# Tuning an antibody Fv against a bacterial cupin

A tyrosine stood out from a helix at one end of the site, which continued past a strand phenylalanine into an acidic loop. The target was a bacterial Cupin 2 conserved barrel protein.

Target sequence: MLYQCQKLFLYLNFIKIMEETFINLLSHKNVKINKIISPPNFISEEFIQDEDEWVILLQGSAILEINQKTKKLVKDSYIFIPAKTPHKIISTDPNIKTIWLAIHIY

Starting Fv: VH: QVQLVQSGAEVKKPGASVKVSCKAFGYTFTNYFIHWVRQAPGQGLEWVGWIVPLIDVTRYAQKFQGRVTMTRDTSISTAYMELSRLRSDDTAVYYCARARFVRKGSRLRYWGQGTMVTVSS VL: DIQMTQSPSSVSASVGDRVTIACQASQSIEDNLNWYQQRPGKAPQLLIYKVFRRASGVPSRFSGSGSGTDFTLTINSLQPEDFATYYCQQGYSETLTFGGGTKLEIK

All structures and binding effects here came from prediction, not laboratory measurement. Numbering is sequential along each chain; binder residues are marked heavy or light, and unmarked residues are the target's.

Initially, heavy CDR-H1 and CDR-H2 surrounded that tyrosine, Tyr11, while CDR-H3 arginines paired with Glu19 and Glu45. Light CDR-L2 reached from Phe22 to Glu51.

## Trial 1

Heavy I55L with light F52Y/S56N was expected to weaken the complex greatly. Heavy Ile55 had packed against Leu10 and Tyr11, light Ser56 had hydrogen-bonded to the Glu46 and Ile48 backbone, and light Phe52 had only grazed the target. No reliable pose emerged to show which loss mattered.

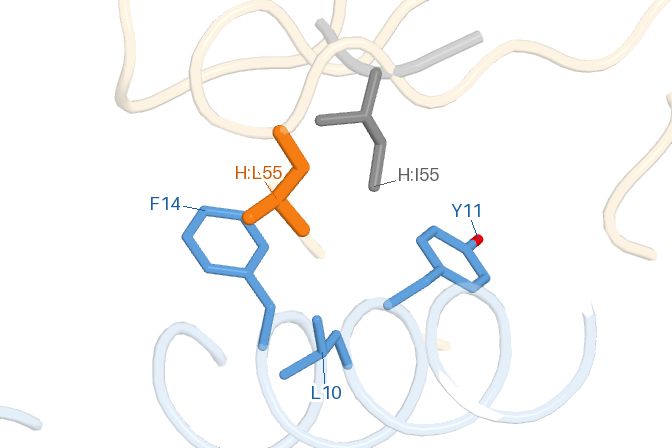
Heavy I55L near Leu10, Tyr11 and Phe14, with the old side chain gray, the new orange and target residues blue. Here and below, any dashes link polar atoms that lie close in one sampled model; a bond that most other predictions lack is treated as absent in the text.

## Trial 2

Heavy F33L/F101V was predicted to be strongly unfavorable for binding. The two rings had rested on Tyr11 and Ile15, respectively. Smaller side chains may have covered the helix poorly in this background, though the variant could not be placed with confidence.

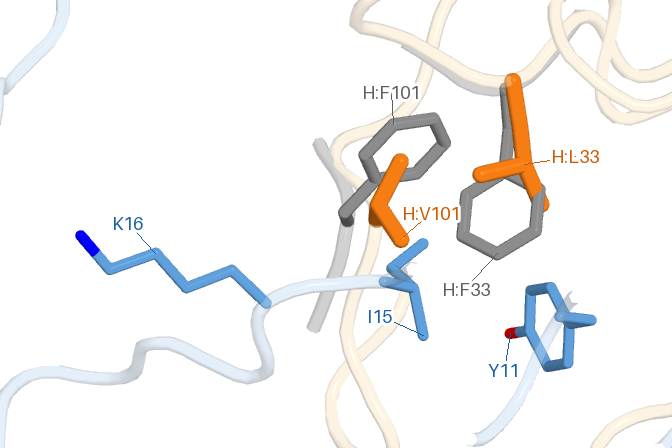
Heavy F33L/F101V overlaid on the earlier pose, with Tyr11, Ile15 and Lys16.

## Trial 3

Heavy R98K with light F52R/S56M, placed in the working design, shifted computed binding sharply for the worse. Heavy Arg98 had formed a salt bridge with Glu45. Lysine keeps the charge but lacks the forked head, and light Met56 has no hydroxyl for the target backbone. Either could have contributed to the uncertain docking, as could charge at light 52.

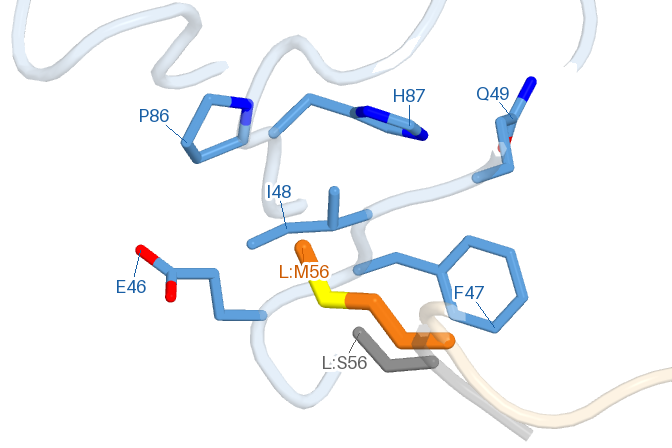
Light S56M overlaid on the earlier pose, with Glu46, Phe47 and Ile48.

## Trial 4

Relative to the working design, heavy N31D/F33L/F101V made the predicted interaction stronger, and was carried forward. The pose shifted: heavy Val101 met Tyr11 and Ile17, heavy Leu33 lacked a steady partner, heavy Trp50 reached Leu8, and heavy Leu54 moved from Phe14 to Tyr11.

Only heavy N31D separated this from trial 2, so it made the difference here. Yet the aspartate made no lasting contact, suggesting an indirect effect.

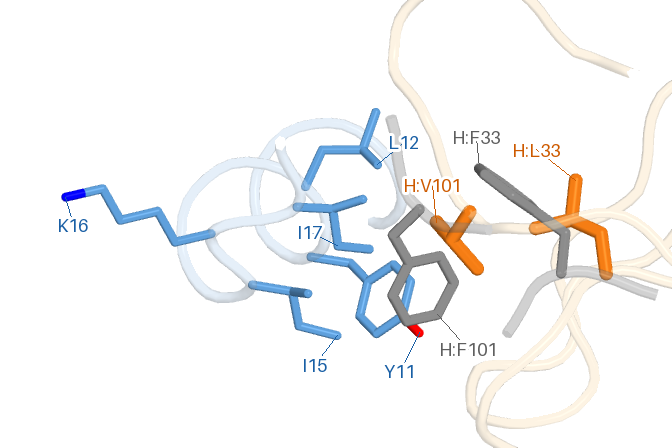
Heavy F33L/F101V with Tyr11, Ile15 and Ile17.

## Trial 5

Swapping in heavy L54Y/R100Y and light S56F gave a much weaker predicted binder. Heavy Leu54 had touched Tyr11, heavy Arg100 had skimmed Ile43 and Glu45, and light Ser56 had bonded to the Ile48 backbone. Three new rings may have been too bulky, but no dependable pose confirmed it.

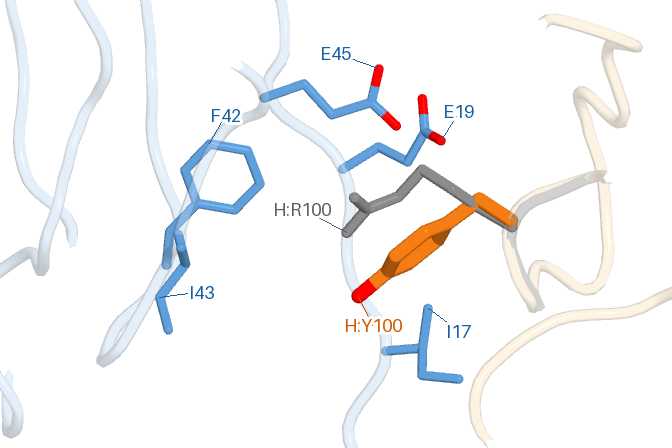
Heavy R100Y overlaid on the earlier pose, with Phe42, Ile43 and Glu45.

## Trial 6

The variant with heavy R107Q and light D31N showed far poorer modelled binding. Neutral glutamine could not keep heavy Arg107's salt bridge to Glu19, while light Asp31 had had no regular partner. The bridge may have mattered in this background, although the unresolved docking left that open.

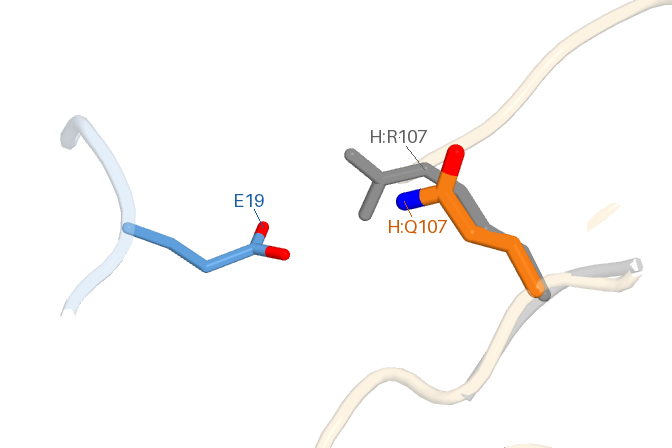
Heavy R107Q overlaid on the earlier pose, with Glu19.

## Trial 7

Light R54H/E94Y was expected to weaken the complex severely. Light Arg54 had paired with Glu51 and hydrogen-bonded to Tyr106, whereas light Glu94 merely brushed Leu8. With no trustworthy pose to inspect, the likelier cause was histidine, which is shorter than arginine and mostly uncharged.

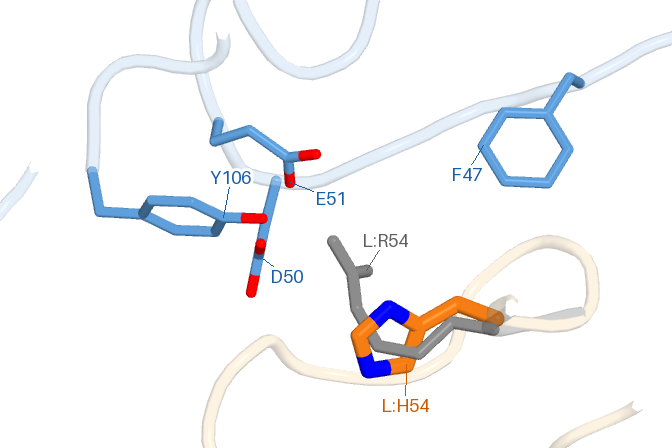
Light R54H overlaid on the earlier pose, with Asp50, Glu51 and Tyr106.

## Trial 8

Heavy L54I/I55A with light E94D was computed to be unfavorable for binding. Heavy Ile54 still met Tyr11, but heavy Ala55 lost both the packing against Lys7 and Tyr11 and the backbone hydrogen bond to Lys7. As the pose moved, heavy Trp50 left Leu8 and light Phe52 gained Asn24. The helix probably needed more hydrophobic surface than alanine offered.

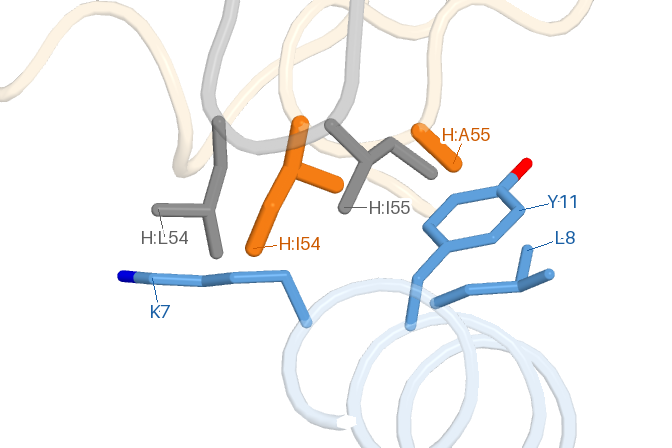
Heavy L54I/I55A with Lys7, Leu8 and Tyr11.

## Trial 9

Heavy L54Q with light R53V, placed in the working design, left predicted binding about where it was, and was not kept. Heavy Gln54 let go of Tyr11, while light Val53 lay against Phe22 as arginine had. That ring apparently needed a nonpolar neighbor more than a charge.

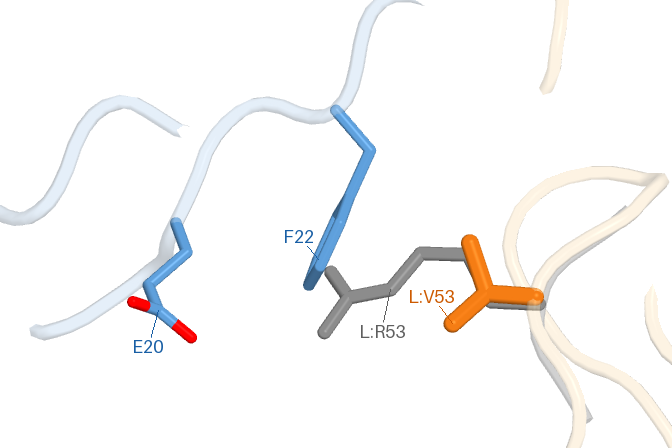
Light R53V with Glu20 and Phe22.

## Trial 10

Relative to the working design, heavy I55F with light E94F made the modelled interaction much weaker. Heavy Ile55 had fitted against Lys7 and Tyr11, with light Glu94 at the fringe near Leu8. The rigid rings may have crowded the helix, though the docking was too uncertain to tell.

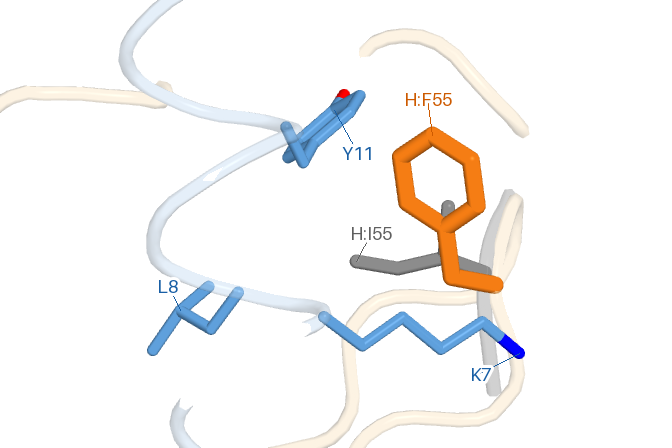
Heavy I55F overlaid on the earlier pose, with Lys7, Leu8 and Tyr11.

## Trial 11

With light F52H/R54S/S56T swapped in, the Fv ended up a far weaker predicted binder. The replaced residues had held Phe22, Glu51 and Tyr106, and Phe47 and Ile48, respectively. Disturbing a ring contact, a salt bridge and a backbone hydrogen bond together plausibly explained why no pose settled.

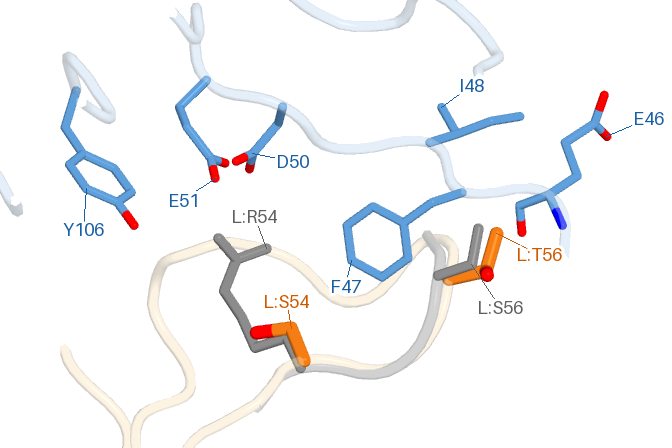
Light R54S/S56T overlaid on the earlier pose, with Phe47, Ile48, Glu51 and Tyr106.

## Trial 12

The light R53Q/S56R variant showed much poorer computed binding, with no convincing pose. Light 53, beside Phe22, had already tolerated losing its charge. Suspicion therefore fell more on light Arg56, a long side chain where serine had nestled against Phe47 and Ile48.

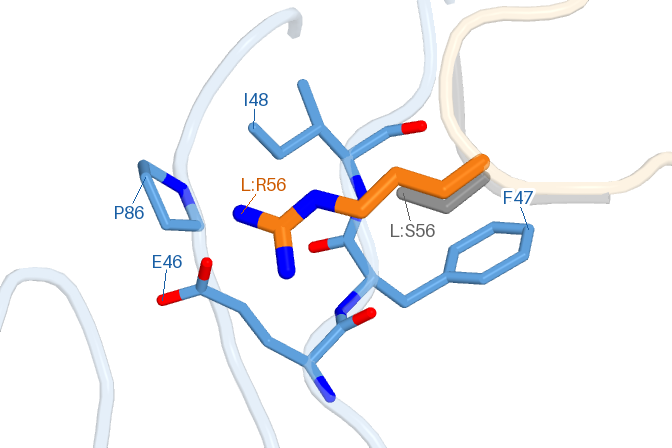
Light S56R overlaid on the earlier pose, with Glu46, Phe47 and Ile48.

## Trial 13

Heavy K104G/R107Q with light R53V was expected to strengthen the complex, and joined the working design. In a shifted pose, light Tyr49 and light Lys50 joined light Val53 around Phe22, and light Phe52 reached Ile23. Heavy Gly104 and heavy Gln107 only grazed Glu19.

The broader strand packing seemingly outweighed losing the Glu19 salt bridge, the contacts of heavy Trp50 with Leu8 and heavy Leu54 with Tyr11, and a hydrogen bond from light Ser60 to Asp50. No single mutation could be credited.

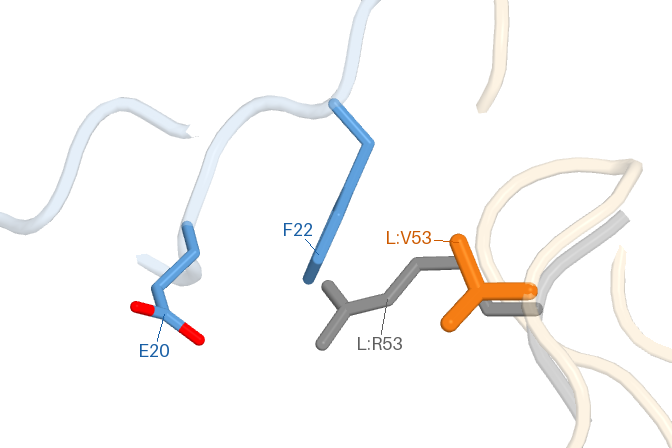
Light R53V with Glu20 and Phe22.

## Trial 14

Heavy Y32F with light Y49F/V53L was predicted to be very unfavorable for binding. Both new light residues still touched Phe22, but light Phe49 lost Phe47, light Lys50 lost Phe22 and light Phe52 lost Ile23. Light Arg54 gained packing against Tyr106 but approached the like-charged Lys32, and heavy Phe32 gave up a faint contact with Phe14. The loosened cluster around Phe22 was probably the main cost.

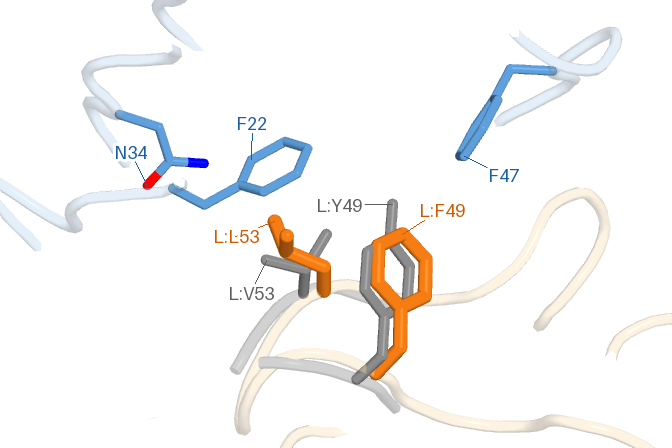
Light Y49F/V53L with Phe22, Asn34 and Phe47.

## Trial 15

Heavy D31N/G104K with light V53R, placed in the working design, shifted modelled binding steeply downward. All three restored starting residues, and no firm pose remained. Long cations near Glu19 and Phe22 may have undone trial 13's arrangement, with heavy Gln107 unable to supply the old salt bridge, much as in trial 6.

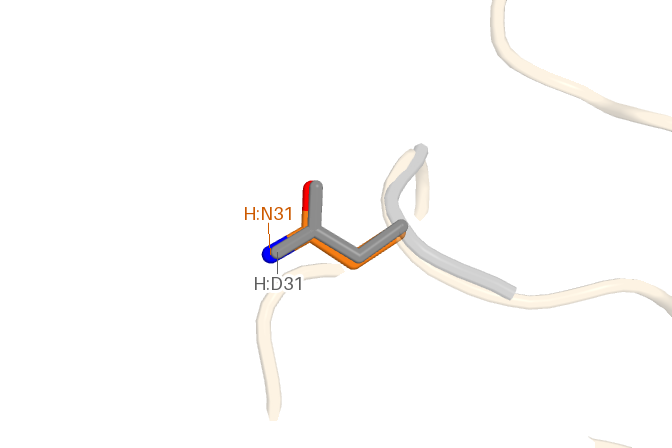
Heavy D31N overlaid on the earlier pose, with no target residue close enough to draw.

## Trial 16

Relative to the working design, heavy V57F with light E94I made the predicted interaction weaker. Heavy Phe57 kept Tyr11 and added Lys7, but heavy Ile55 lost its backbone hydrogen bond to that lysine. Light 94 remained marginal. The ring's extra packing may have cost a more valuable polar contact.

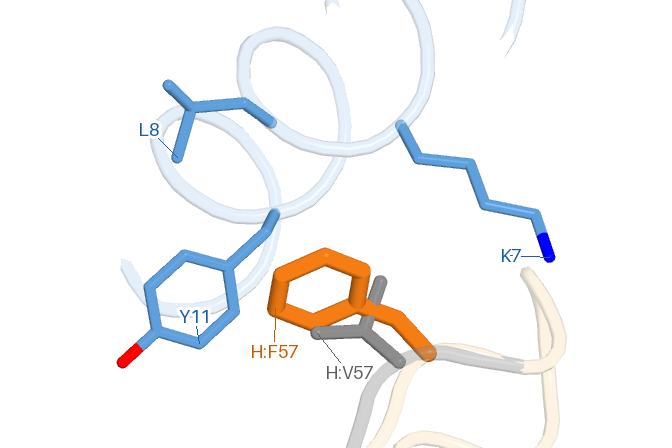
Heavy V57F with Lys7, Leu8 and Tyr11.

## Trial 17

Swapping in heavy D31N/S106T gave a stronger predicted binder, which became the working design. Heavy 31 brushed Phe14 before and after, and heavy 106 had no persistent partner either way, so the contacts did not explain the gain. The aspartate that helped in trial 4 was evidently dispensable here.

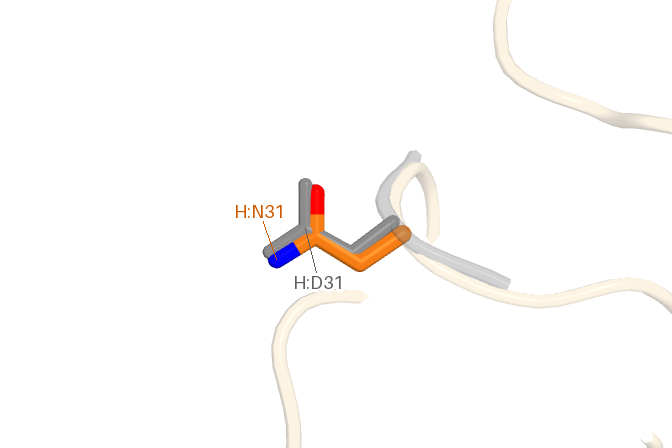
Heavy D31N, with no target residue close enough to draw.

## Trial 18

The light K50E/V53A variant showed far poorer predicted binding and was dropped. Both original side chains had lain against Phe22. Alanine offers less surface, and glutamate may have been repelled by Glu19 and Glu20, though there was no reliable pose to check.

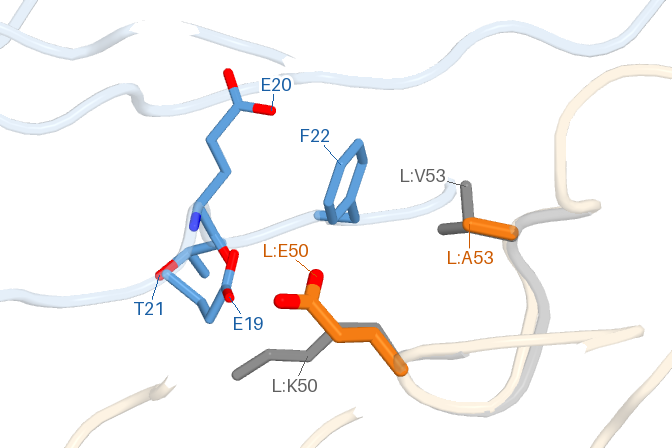
Light K50E/V53A overlaid on the earlier pose, with Glu19, Glu20 and Phe22.

## The final design and what the target wants

The best design came from trial 17. It carried heavy F33L/F101V/K104G/S106T/R107Q and light R53V, and was predicted to bind far better than the start, through a confidently modelled interface.

Final Fv: VH: QVQLVQSGAEVKKPGASVKVSCKAFGYTFTNYLIHWVRQAPGQGLEWVGWIVPLIDVTRYAQKFQGRVTMTRDTSISTAYMELSRLRSDDTAVYYCARARVVRGGTQLRYWGQGTMVTVSS VL: DIQMTQSPSSVSASVGDRVTIACQASQSIEDNLNWYQQRPGKAPQLLIYKVFVRASGVPSRFSGSGSGTDFTLTINSLQPEDFATYYCQQGYSETLTFGGGTKLEIK

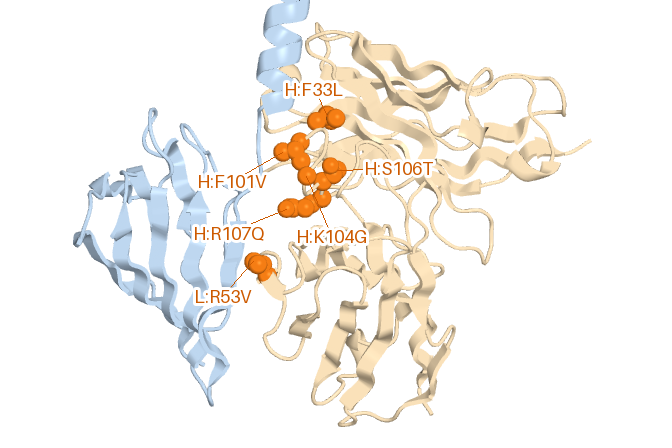
The whole final complex, target pale blue and binder pale orange, with side chains that differ from the start as orange spheres.

Along the helix, the predictions favored medium-sized aliphatic side chains: heavy Ile55 and heavy Val57 on Tyr11, heavy Leu33, heavy Val52 and heavy Val102 on Phe14, and heavy Val101 on the following loop. At Phe22 they favored a close cluster of light Tyr49, light Lys50, light Phe52 and a compact light Val53. Along the acidic loop they favored heavy Arg98 facing Glu45, light Arg54 facing Glu51, and the small light Ser56 and light Gly57 hydrogen-bonding to the target backbone.

The predictions disfavored variants that enlarged light Ser56, replaced light Arg54 or heavy Ile55, put a ring at heavy 57, or disturbed the Phe22 cluster. Those mutations always came with others, so each warning is an inference, and trials 2 and 4 showed how much an outcome could depend on the surrounding sequence.